# Fitting a Minibinder to a Putative Pterin-4-alpha-carbinolamine Dehydratase

A helix with exposed nonpolar side chains poses a problem of fit: a partner must cover them without crowding them, while accommodating nearby charges and backbone groups. The putative pterin-4-alpha-carbinolamine dehydratase of Zhouia amylolytica presented such a surface to a 64-residue minibinder. All structures and outcomes here were computed, and none was measured in the laboratory.

Target sequence: MSILSEDLIKIKLQELEYWDYIDGALHTSLDFKSFRDAFAMMTRIAFEAEAQNHHPDWSNVYNNLSIKLFTHDAGGVTEKDIKMATSIENIIKGE

Starting binder: GEKTKDEKLADFADKFADKVADNDEISEELKEEFASEAIENGFISEDTDVKALVKALFSFFKKS

In silico complex, binder last:
């Protein structure tokens, strides 16, 4: 599994609306109308993470969901992180 | 028409979000119901590390 360069990451993120490259990882912060909506979103993301066998580092405080994607085995951002970020983007957009 | 898999998943997620929001603590029975129904509906496979998934998803809410 190869670490992506910062330049390549930024090119790939140009096609994504919600993700930034910060401190060596992909980050997003999502605000929902309620805790219920945040939990429902987390459930959908959790099932996608299982399907890809690649799990986010995330936290929830009431109606906010913060997600960090990073490949620990590689020590950086890889194609697995980009794929997972893309899948999450599609879930957010209701696609 | 029949609901798509995505529509069924959204309904499933909403159902359990309601159950979690209505409870002060998340019982082991609720976690088992979640996992069993997720497998039954095909949202995850029987090979999934269900214990790890449930731990990751539900342990957030005990802290927040």
């Amino acid at each position: 599994m190869s670490i992506l360069s910062e330049d390549l990451i930024k090119i790939k993120l140009q096609e994504l609306e919600y993700w930034d490259y910060i401190d060596g990882a992909l980050h997003t912060s999502l605000d929902f109308k309620s805790f219920r909506d945040a939990f429902a979103m987390m459930t959908r993301i959790a099932f996608e993470a299982e399907a890809q066998n690649h799990h986010p580092d995330w936290s929830n405080v009431y109606n906010n969901l913060s997600i960090k994607l990073f490949t620990h085995d590689a020590g950086g951002v890889t194609e697995k992180d980009i794929k997972m970020a893309t899948s999450i983007e599609n879930i957010i957009k209701g696609e | 028409g029949e609901k798509t898999k995505d529509e069924k998943l959204a309904d499933f997620a909403d159902k359990f979000a309601d159950k979690v929001a209505d409870n002060d603590e998340i019982s082991e029975e609720l976690k088992e119901e979640f996992a069993s129904e997720a497998i039954e509906n095909g949202f995850i496979s029987e090979d999934t590390d269900v214990k790890a998934l449930v731990k990751a998803l539900f342990s957030f809410f005990k802290k927040s």

The target's F35, F39, M42, T43 and F47 formed a largely nonpolar helical face, flanked by R36, R44 and E50, with a strand running from W58 to V61 alongside. Each round altered the current lead, the best binder up to that point, and was compared with it.

## The helical face

The first round tried A21L in helix 1, which greatly weakened the predicted interaction. The alanine had rested against the target's R36, whereas the variant had no reliable placement on the target. Leucine may have been too bulky for the space.

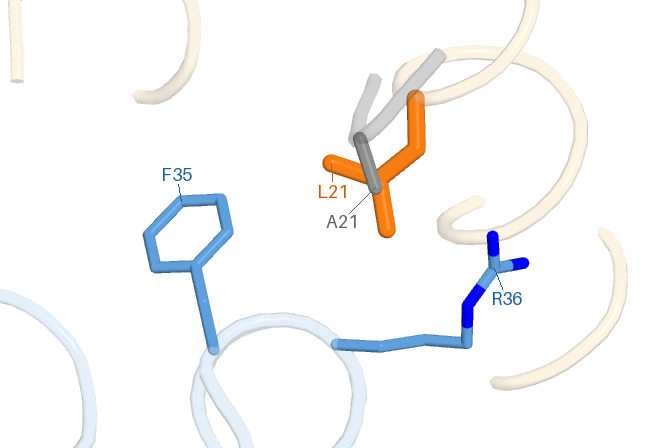
A21L beside the target's F35 and R36, with the old side chain in gray, the new one in orange and target residues in blue. The close-ups each come from a single predicted structure, whose polar contacts are dashed; the description keeps to bonds found in a majority of the models.

The F12L, A13Y, F61M variant came next, and its predicted binding was judged far worse. The binder's F12 had covered the target's T43 and F47, A13 had sat against A40, T43 and R44, and F61 had met F35, F39, M42 and N60. No dependable complex emerged. Crowding by tyrosine or the loss of either ring could have been responsible.

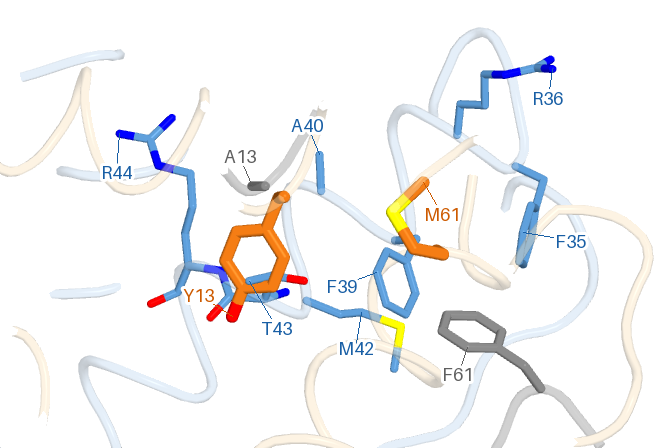
A13Y and F61M laid onto the earlier pose, with target residues including F35, F39, T43 and R44.

With D18A, A21D, F34N and L53R, binding was likely to be much poorer, and the binder's position became uncertain. Together these removed a salt bridge to the target's R36, put a charge beside that arginine, and made two nonpolar partners of its F47 polar. Their effects could not be separated.

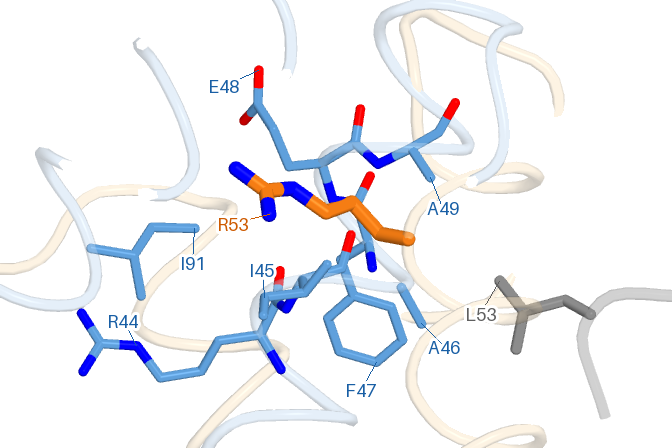
L53R laid onto the earlier pose, near target residues including A46, F47 and A49.

Combining D6P, A21Q, A38V and F58M also weakened the modelled interaction severely, leaving no credible arrangement. The binder's D6 had only grazed the target's E95, but A21, A38 and F58 had lain against R36, F47 and F39, respectively. Proline can disrupt a helix and larger residues can crowd an alanine's site, so several causes were plausible.

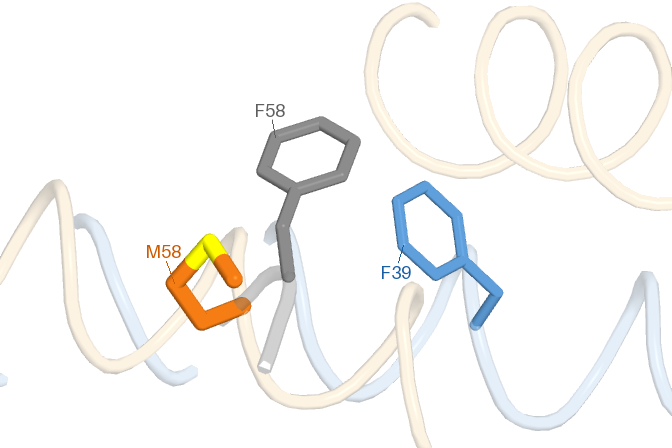
F58M laid onto the earlier pose, beside the target's F39.

L53H was assessed alone, and its predicted binding was far worse. This helix 3 leucine had contacted the target's F47 and E50, and the variant found no convincing fit. Histidine's flat, polar ring was probably a poor substitute for a branched hydrocarbon.

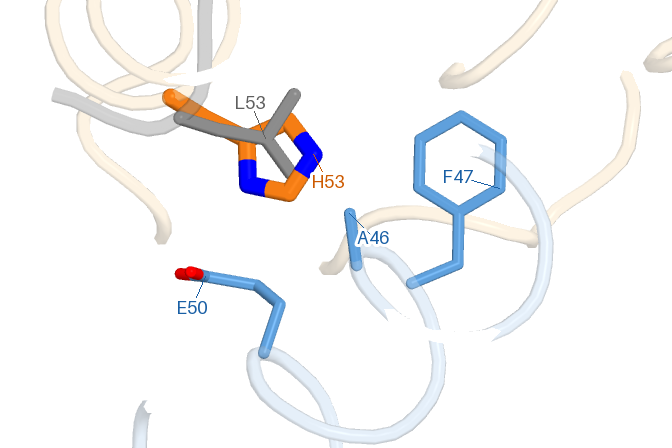
L53H beside the target's A46, F47 and E50.

With A21S, binding was expected to be comparable, and the current lead was retained. Serine only brushed the target's F35 and R36. Set beside the leucine result, this suggested that small size mattered more than hydrophobicity at binder position 21.

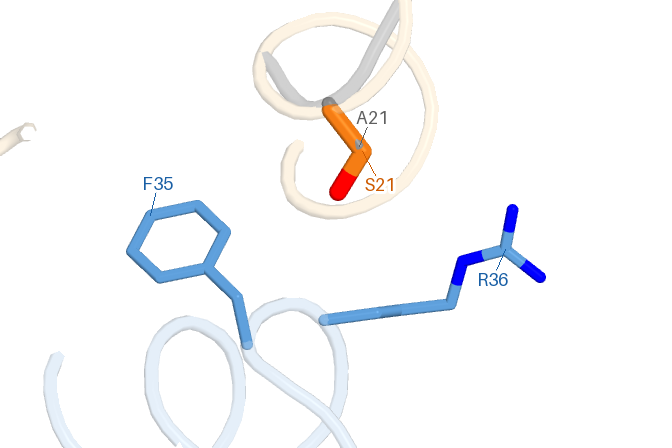
A21S beside the target's F35 and R36.

## The strand edge and neighboring helix

F60N, at the end of helix 3, greatly strengthened the predicted interaction and became the current lead. Phenylalanine had lain across the target's M42, W58 and S59, whereas asparagine kept only W58. However, the binder's K62 now touched the target's V61 and hydrogen-bonded to its N60, including backbone to backbone. Removing the ring apparently let the binder's tail approach the strand.

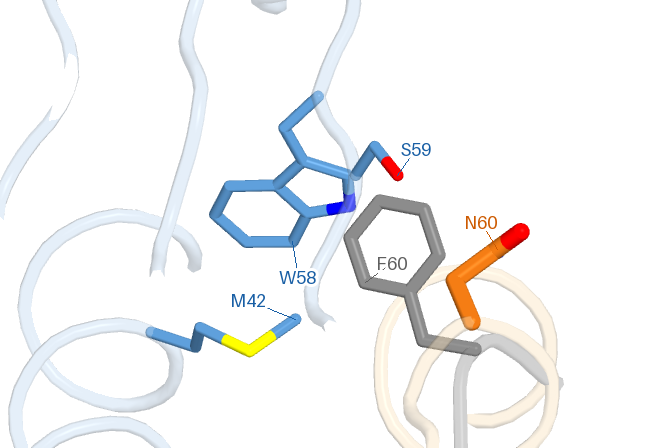
F60N with the target's M42, W58 and S59.

The K63L variant, altered in that tail, was predicted to bind worse and was set aside. Both side chains met the target's F35. The binder's L9 gained contact with the target's R44 and S64 a hydrogen bond to Y62, while A17 lost A40 and K62 stopped packing against Y62. These mixed shifts offered no clear explanation.

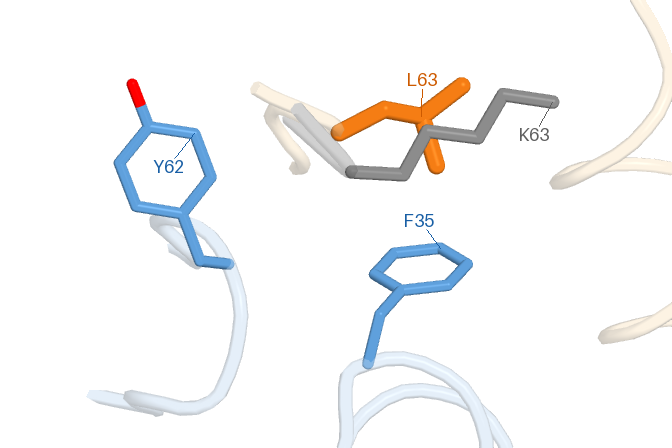
K63L with the target's F35 and Y62.

With F12R in helix 1, binding was likely to be far poorer, and no trustworthy complex formed. The phenylalanine had covered the target's T43 and F47. Arginine probably placed a charge, costly to strip of water, where a nonpolar ring had fitted.

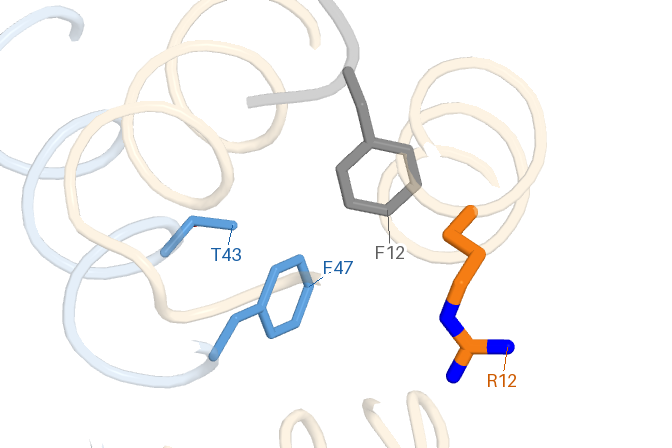
F12R laid onto the earlier pose, with the target's T43 and F47.

Together, T4S, A56L, S59G and S64Q strengthened the computed interaction, and all were carried forward. The binder's A56 had scarcely reached the target's W58; leucine nestled against both A46 and W58, with a backbone hydrogen bond to the latter. The binder's L53 also gained A46, though K62 lost V61. Positions 4 and 59 made no lasting contact, and 64 merely skimmed the target's Y62. Filling space at 56 was thus a plausible cause, although that change was never isolated.

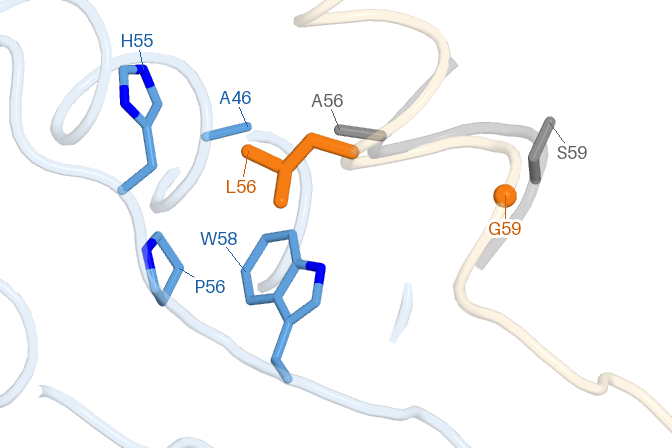
A56L and S59G with the target's A46, H55, P56 and W58.

The L57T variant was judged worse in predicted binding and was dropped. Leucine had pressed against the target's F39, M42 and T43, which the shorter, more polar threonine hardly reached. New contacts from the binder's L56 to the target's H55 and P56 apparently did not compensate.

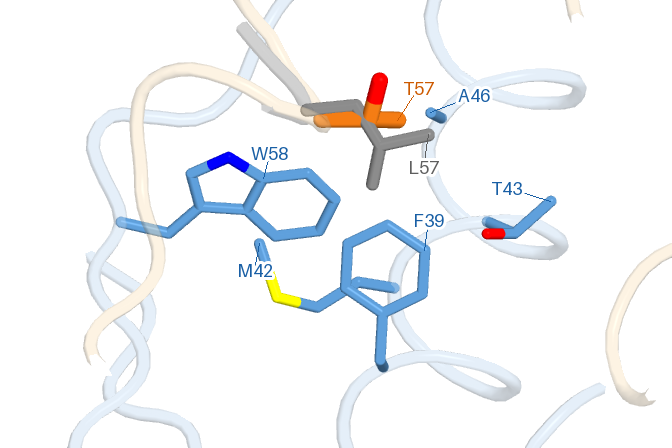
L57T with the target's F39, M42, T43, A46 and W58.

With A17Y, N60Y, F61N and K62F, binding was expected to be far poorer. In the tail, F62 took over packing against the target's F35 and F39 from position 61. The binder's Y60 hydrogen-bonded to the backbone of the target's W58, but the backbone bonds to its N60 and Y62 disappeared. In helix 1, Y17 reached the target's F35 but lost F39 and A40, and A21 and D22 left R36. Despite new salt bridges from the binder's D6 and D14, the added rings may have displaced both regions.

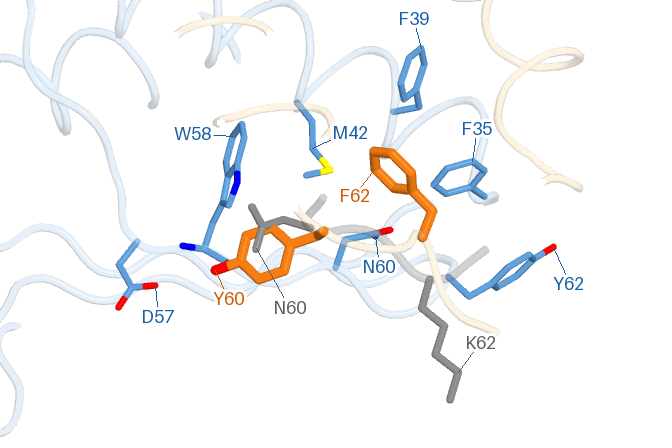
K62F and N60Y among target residues including F35, F39, W58 and N60.

The combination of A17V, D18E, L56W and F61G likewise weakened the modelled interaction greatly. The binder's E18 preserved the salt bridge to the target's R36, and W56 spread over A46, A49, H55, P56 and W58. Yet glycine abandoned the target's F35 and F39, V17 lost A40, and A21 and D22 again parted from R36. Broader coverage at one spot seemingly could not offset losses elsewhere, though no single change could be blamed.

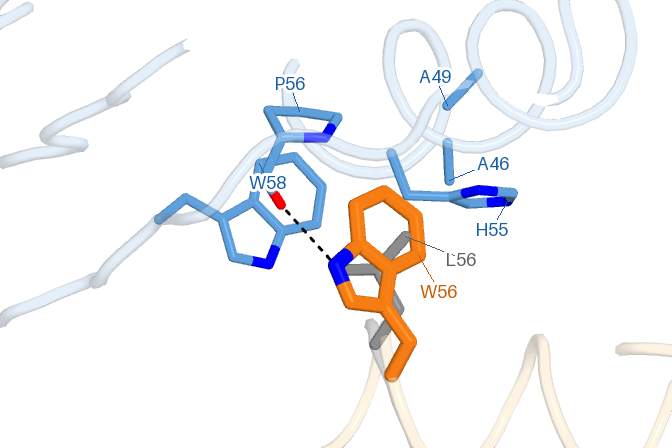
L56W with the target's A46, A49, H55, P56 and W58.

## The rim and its charges

The S36A variant, altered in helix 2, was judged about equivalent in predicted binding and was not adopted. Neither side chain made a persistent contact with the target, consistent with a position outside the interface.

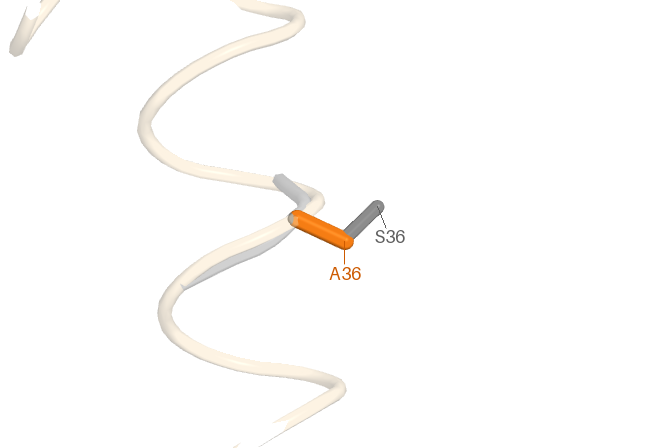
S36A, with no target residue close enough to be drawn.

With D22E, S45D and F61V, binding was likely to be better, and this variant became the current lead. Valine kept the target's F35 and F39, exchanging its N60 for M42. The binder's E22 gave up the salt bridge to the target's R36 while D14 formed one, and position 45 remained out of contact. A compact hydrophobe may have suited position 61, but the gain belonged to the set. It came even though the binder's D49 approached the like-charged E50 of the target.

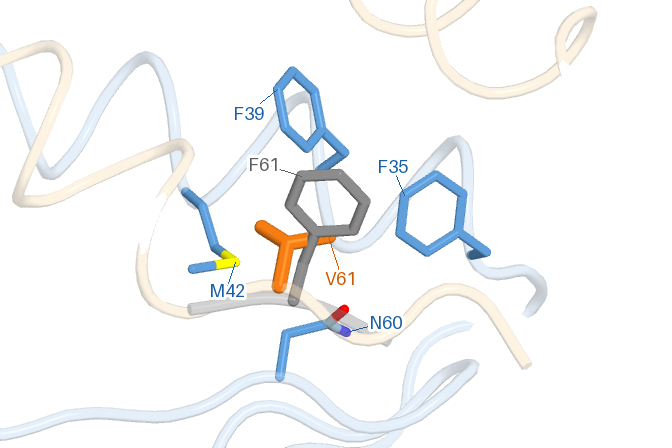
F61V with the target's F35, F39, M42 and N60.

Making F12M, D14E and F58H sharply weakened the predicted interaction and left the binder without a reliable position. The binder's F12 had covered the target's T43 and F47, D14 had paired with R36, and F58 had met F39. Since glutamate preserved the charge, losing the phenylalanines seemed the likelier cause, though this went untested.

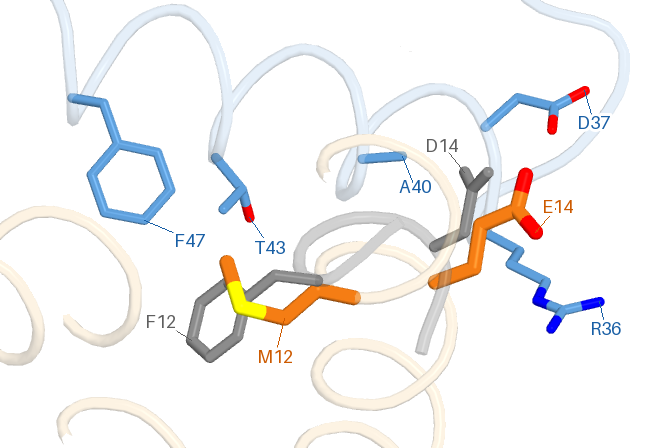
D14E and F12M laid onto the earlier pose, with the target's R36, D37, A40, T43 and F47.

## What the target favored

The best design overall carried T4S, D22E, S45D, A56L, S59G, F60N, F61V and S64Q. It was predicted to bind far better than the starting binder, through a confidently modelled interface.

Final binder: GEKSKDEKLADFADKFADKVAENDEISEELKEEFASEAIENGFIDEDTDVKALVKLLFGNVKKQ

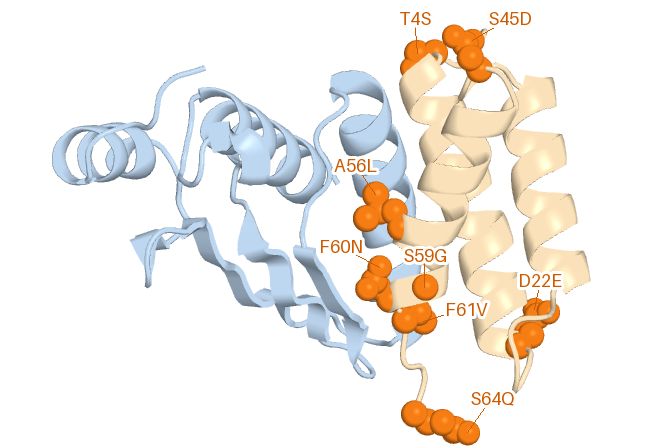
The final complex, with the target in pale blue, the binder in pale orange and side chains differing from the start as orange spheres.

The predictions favored nonpolar cover along the target's helix: the binder's F12, F34 and L53 around F47, and V20, L57, F58 and V61 around F39. Single changes supported this at positions 12, 53 and 57, where polar or charged replacements were unfavorable. Small residues suited position 21 and, on weaker evidence, 13 and 17. The binder's acidic D14 and D18 complemented the target's R36.

Along the strand, the predictions favored leucine at binder position 56 against the target's W58, asparagine at 60, and a tail free to form backbone hydrogen bonds through K62, with lysine preferred to leucine at 63. They argued against bulk at 21, a large ring at 60 and, more tentatively, giving up the hydrophobic side chain at 61.